# A nanobody against a Planctomycetaceae tRNA-specific adenosine deaminase

A helical histidine near the target's C-terminus sat where the starting nanobody's CDR2 and CDR3 loops met. The target was the tRNA-specific adenosine deaminase from Planctomycetaceae, and the binder was a 122-residue VHH. All structures and binding effects described here were computed, not measured.

Target sequence: MIAHDNRHDAFMREAIGAAGHNPLQPFGSVIVDRRLESVVATGANRAYENPIWHGEIVALNTWASLESRPDAEHLSLFTTAEPCPMCQAAILWAGISEVVFGTSVETLAGLGWKQFNVKSEDICQLAPFAECQITGGVLEAECDELFQAAARHRDPNQPQ

Starting nanobody: QVQLQESGGGLVQAGGSLRLSCAASGTLLSSDLMGWYRQAPGKERELVAGITSDGLAVYADSVKGRFTISRDNAKNTVYLQMNSLKPEDTAVYYCAVLDLSSLSRSGLKVYWGQGTQVTVSS

Backbone model:
Amino acid sequence: MIAHDNRHDAFMREAIGAAGHNPLQPFGSVIVDRRLESVVATGANRAYENPIWHGEIVALNTWASLESRPDAEHLSLFTTAEPCPMCQAAILWAGISEVVFGTSVETLAGLGWKQFNVKSEDICQLAPFAECQITGGVLEAECDELFQAAARHRDPNQPQ
Amino acid sequence: QVQLQESGGGLVQAGGSLRLSCAASGTLLSSDLMGWYRQAPGKERELVAGITSDGLAVYADSVKGRFTISRDNAKNTVYLQMNSLKPEDTAVYYCAVLDLSSLSRSGLKVYWGQGTQVTVSS
Repeated sequence: MIAHDNRHDAFMREAIGAAGHNPLQPFGSVIVDRRLESVVATGANRAYENPIWHGEIVALNTWASLESRPDAEHLSLFTTAEPCPMCQAAILWAGISEVVFGTSVETLAGLGWKQFNVKSEDICQLAPFAECQITGGVLEAECDELFQAAARHRDPNQPQ
Repeated sequence: QVQLQESGGGLVQAGGSLRLSCAASGTLLSSDLMGWYRQAPGKERELVAGITSDGLAVYADSVKGRFTISRDNAKNTVYLQMNSLKPEDTAVYYCAVLDLSSLSRSGLKVYWGQGTQVTVSS
């Protein structure tokens, strides 16, 4: 696949980079200003400190704390896995109307990850006051490998 | 309950080495991962390295190739060999035991040590 959307891939690689801060829970997120084509906030899962600090929540809190916070209408959130209902709702409340993810909830469930079995698109449809564009599967194989690798650490009896 | 005793922190010049150790008392499960987190001044706590009872290691990207984690199951002790230290490695290092019995997007059950200071001067 040669003619790929390099812009989405580049920002998903930033989210993958953020996930490297917690490879045991490799949920990494970045918030991108579409006008500047730049990352304005980054987040990695920190659930070891606060159980609701998913990568998306950490990125949103970072963005909200900026002195010259960019307006949400021009922002996209890139994240290594499809947001759970908590995170998708938080994204909608923040006014961010584009979400790009790698690994789907369905794939996470197939790998044994415990979380809601609800698509982020379904949560967006429950918000009649918000427009929310959801794009999945960006760098999906690379994102899937993050979650497969983390799952292998859970089972110490698996031979290598 | 699991109790953790850390040692080996201190002051070292950039390029130097330190070895941290942490002994766990109490009952550990075969599914428990032992490891190290660190927290620098003004920053959030982050994973450094972890190791399962059968020796499978995980490293944060920032320390790969410089740090090595190892585990002595007979002593319930984990070691972190830190080489090629940089001023950016300055932090309080916390020993941790993590219950990995199930995958979760949310909270892990974590037992924390009290932390040991590592300071890397330039």

Numbering is sequential along each chain and follows no antibody scheme. The histidine was target H153, contacted by binder T52, L56, A57, V58 and L100. Binder R105 reached from CDR3 into a pocket lined by target F27, H54 and C84, while the framework lay against target P23, L24, R46 and Y48. Each variant was built on, and compared with, the best design so far, called the parent.

## The CDR3 loop and the pocket

The R105Y variant, set against the parent, was predicted to be a far weaker binder. Besides packing in the pocket, the arginine had formed a salt bridge with target E56 and hydrogen bonds to Q115 and the E82 backbone. The tyrosine variant could not be placed reliably on the target. A rigid, neutral ring probably could not replace a flexible side chain ending in a positive charge.

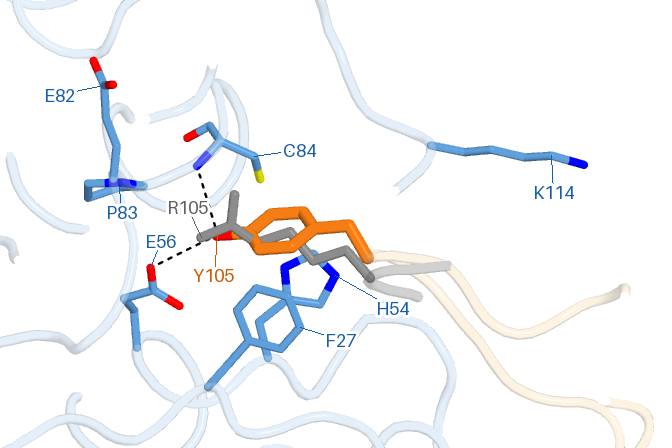
Binder edit R105Y, with the old side chain in gray, the new one in orange, and target residues including F27, H54, E56 and C84 in blue. Dashes in these pictures mark polar contacts in a single prediction; the text counts only contacts that most of the models share.

Versus the parent, the S102R variant was predicted to be about an equally good binder. The serine had rested against target K114, whereas the arginine found no lasting partner. Binder V110 gained contact with target Y48, and binder L100 lost contact with target H153. The arginine may simply have avoided the like-charged lysine at little cost. The edit was not kept.

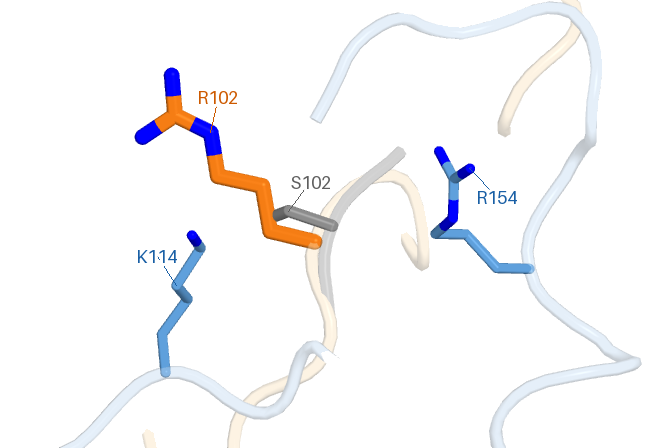
Binder edit S102R beside target K114 and R154.

Variant S102R/R105G showed a large loss in predicted affinity. No trustworthy binding arrangement emerged, so there were no new contacts to read. Since S102R alone had been neutral, the loss pointed to R105G, which removed the side chain that had filled the pocket. The starting design remained the parent.

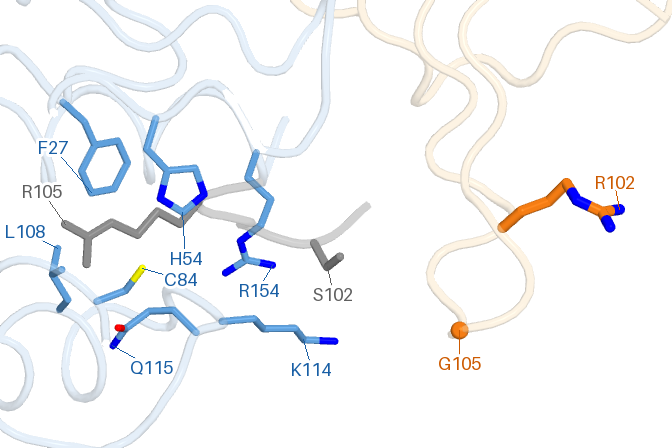
Binder edits S102R/R105G, laid onto the parent's pose, near target F27, H54, C84 and K114.

The predicted effect of S102E was that binding got stronger. Glutamate kept the packing against target K114 and added a salt bridge to it, while neighbouring binder S101 gained a backbone hydrogen bond to target R154. Complementing the lysine's charge, which neither serine nor arginine could do, was the likely benefit. This variant became the parent.

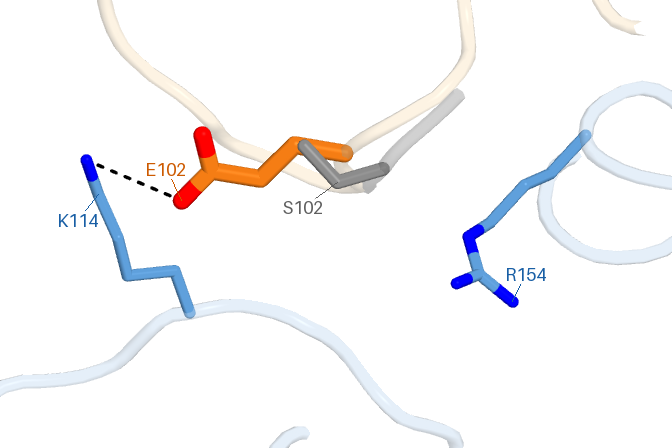
Binder edit S102E with target K114 and R154.

The computed effect of S106G on binding, judged against the parent, was a reduction. The serine had hydrogen-bonded to target H54 and the P51 backbone, and through its own backbone to target Q25. Glycine only grazed these residues and A47. Losing the hydroxyl, and perhaps loosening the loop, seemed to undo this polar network, and S106 was retained.

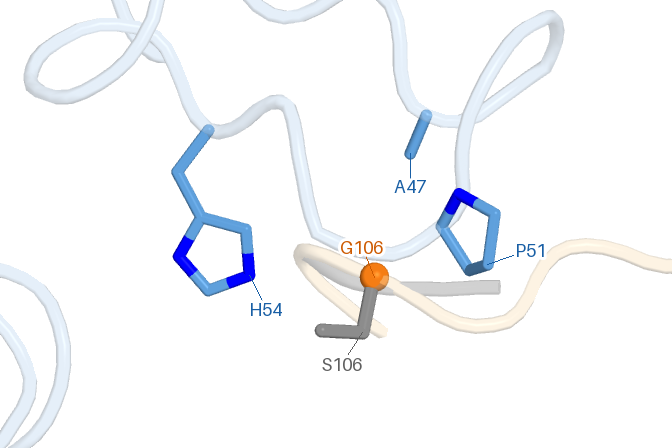
Binder edit S106G near target A47, P51 and H54.

With L108R in place on the binder, predicted binding fell sharply. In the parent, the leucine had only brushed target Q25 and A47, and the arginine made no stable contact. The losses lay elsewhere: binder R45 gave up its backbone hydrogen bond to target Y48, and binder L47 and T52 came away from target P23 and H153, respectively. A long, charged side chain here may have shifted how the whole nanobody sat. The edit was dropped.

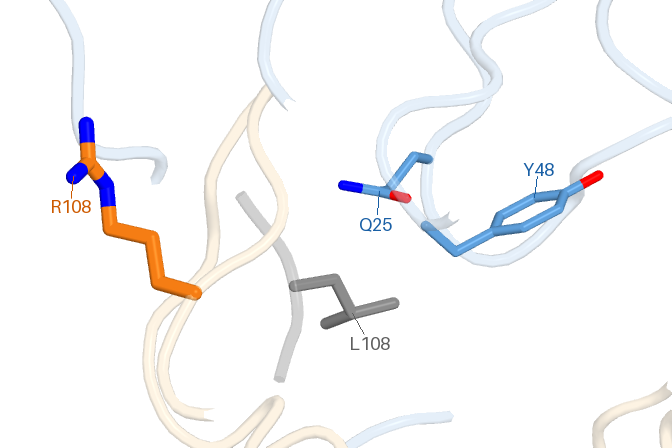
Binder edit L108R with target Q25 and Y48.

## CDR2 and CDR3 around target H153 and K114

The L56A/E102Y variant, set against the parent, was modelled as a weaker binder. Alanine lost the leucine's packing against target R152 and H153. Tyrosine still lay against target K114 but could not form the salt bridge. The backbone hydrogen bonds from binder S101 to target R154 and from binder R105 to target H54 also went, although R105 regained contacts with target E56 and Q115. Either edit could have caused the decline, and neither was kept.

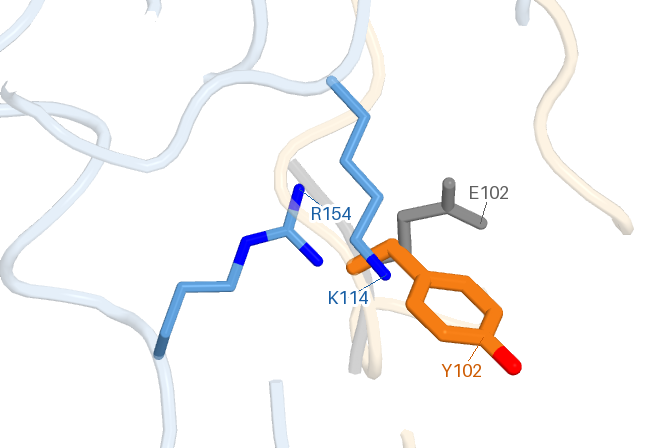
Binder edit E102Y, from the L56A/E102Y variant, beside target K114 and R154.

Versus the parent, the S101D variant was expected to be the weaker binder. The serine's backbone hydrogen bond to target R154 disappeared, and the aspartate made no dependable contact in return. An acid had helped at the adjacent position, but here it found no partner and may have disturbed the loop's shape. The parent kept S101.

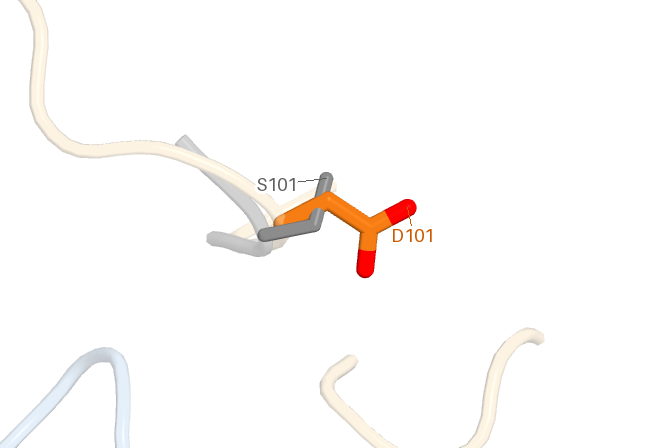
Binder edit S101D, with no target residue close enough to be drawn.

Variant A57P brought a gain in predicted affinity. The parent's alanine was by then only lightly touching target H153, whereas proline made a backbone hydrogen bond to it. Binder D61 also gained packing and a backbone-to-backbone hydrogen bond with target G20. Proline restricts backbone motion, so it may have held CDR2 in a shape that suited both contacts. The edit joined S102E in the parent.

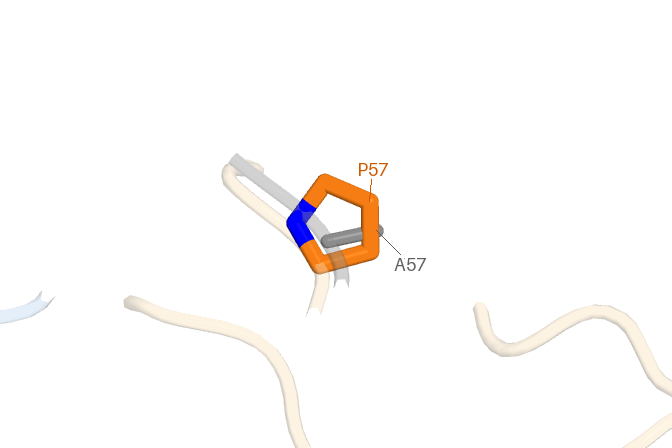
Binder edit A57P, with no target residue within drawing range.

The modelled effect of E102G was that binding got weaker. Glycine lost both the packing and the salt bridge with target K114, and a new hydrogen bond from binder S30 to target N157 apparently did not compensate. This single edit supported the view that the charge pair mattered, and E102 stayed.

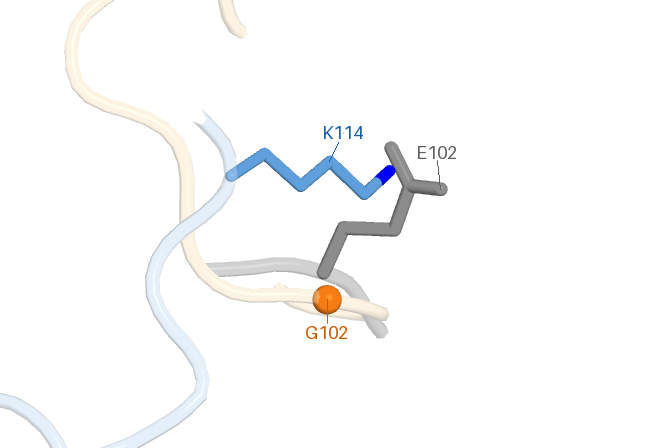
Binder edit E102G beside target K114.

The predicted effect of Y59W on binding, judged against the parent, was roughly neutral. Tyrosine had skimmed target P23, and tryptophan did little more, skimming G20 as well. Binder L47 lost its packing against target L24, and binder D61 lost its hydrogen bond to target G20, without evident cost. The larger ring offered no advantage at this edge and was not adopted.

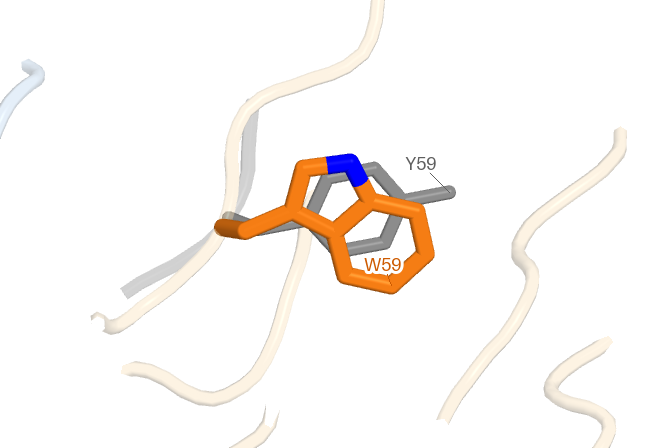
Binder edit Y59W, with no target residue near enough to show.

With D54V/V58L in place, computed binding fell steeply. Binder position 54 had no persistent target contact before or after. At 58, valine had fitted against target P23, L24 and H153, while leucine lost P23, and binder D61 lost its hydrogen bond to target G20. That bond had also gone harmlessly with Y59W, so the contacts did not fully explain so large a drop. Either a poorer fit at 58 or a reshaped turn at 54 was possible. Both edits were discarded.

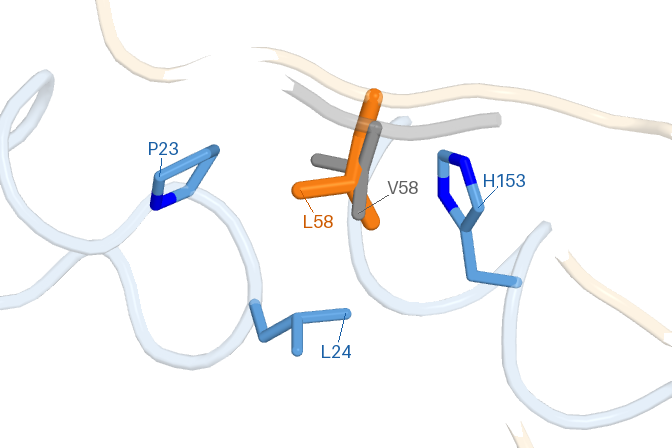
Binder edit V58L, from the D54V/V58L variant, against target P23, L24 and H153.

The T52D/L100W variant, set against the parent, was predicted to be a stronger binder. Threonine and leucine had both packed against target H153. Aspartate now hydrogen-bonded to that histidine, and tryptophan spread across target L24, H153 and R154, although binder P57 lost its backbone hydrogen bond to H153. A polar partner and a broad aromatic face plausibly suited a histidine flanked by leucine and arginine, but neither edit was tested alone. Both were carried into the parent.

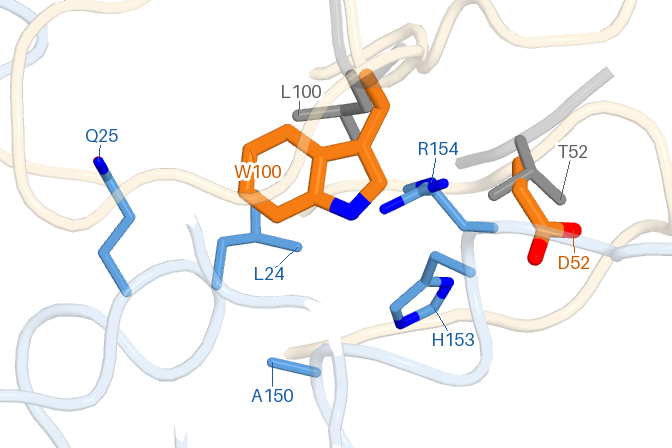
Binder edits T52D/L100W among target L24, Q25, A150, H153 and R154.

## Backbone contacts of the two loops

Versus the parent, the S104F variant was computed to be by far the weaker binder. Phenylalanine kept the backbone hydrogen bond to target Q25, but neighbouring binder S106 lost its own. Binder R105 lost its backbone hydrogen bond to target H54 and its packing against C84. New contacts from binder S30, R105 and V110 to target D155, Q115 and Y48, respectively, did not offset this. The bulky ring probably displaced the loop at the pocket, and the edit was rejected.

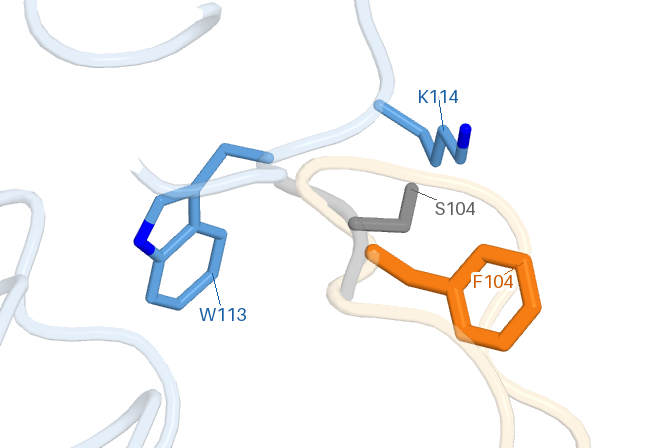
Binder edit S104F near target W113 and K114.

Variant P57V showed a loss in predicted affinity. Both residues made only glancing contact with target H153, and binder L56 even gained packing against target R152, so the contacts did not account for the result. Proline had now outperformed both alanine and valine, consistent with a role in shaping CDR2. It was retained.

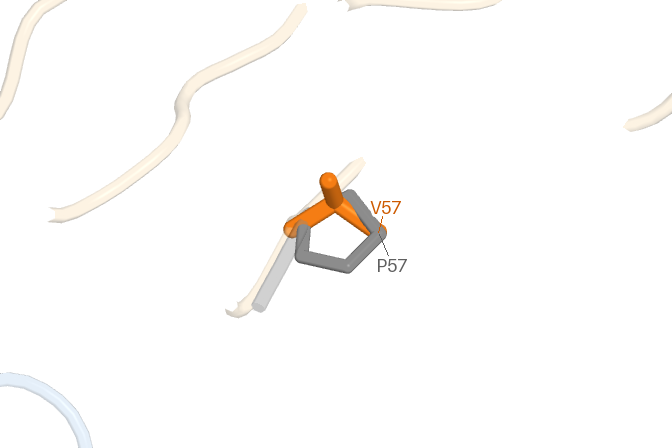
Binder edit P57V, with no target residue close enough to appear.

## The whole interface

The best design overall carried T52D/A57P/L100W/S102E. It was predicted to bind far better than the starting nanobody, and its interface was modelled with confidence.

Final nanobody: QVQLQESGGGLVQAGGSLRLSCAASGTLLSSDLMGWYRQAPGKERELVAGIDSDGLPVYADSVKGRFTISRDNAKNTVYLQMNSLKPEDTAVYYCAVLDWSELSRSGLKVYWGQGTQVTVSS

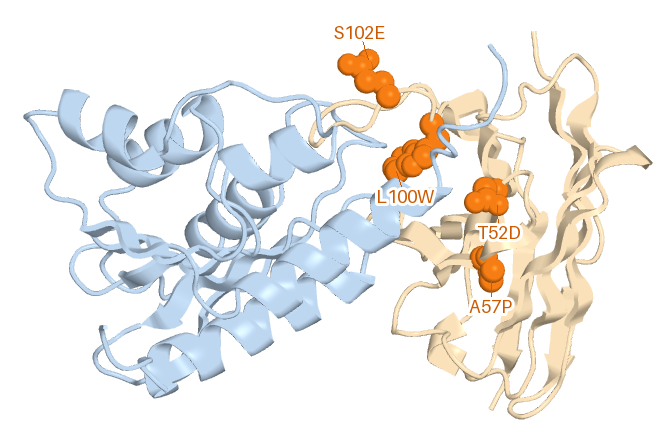
The final complex, with the target in pale blue, the binder in pale orange, and the side chains changed by T52D/A57P/L100W/S102E as orange spheres.

The predictions favored a binder with arginine at 105, seated among target F27, H54 and C84 and flanked by small, polar serines at 104 and 106. They favored glutamate at binder 102 to pair with target K114. Around target H153, they preferred binder D52 and W100 taken together, with proline at 57. The best design also retained hydrophobic binder L56, V58 and L103, along with framework contacts from L47 to target P23 and L24, from Y37 to target Y48, and from E44 to target R46.

On the binder, the predictions disfavored replacing R105, a bulky ring at 104, glycine at 102 or 106, valine at 57, and charges that found no partner at 101 or 108. The pairs L56A/E102Y and D54V/V58L were also unfavorable, while arginine at 102 and tryptophan at 59 brought no predicted benefit.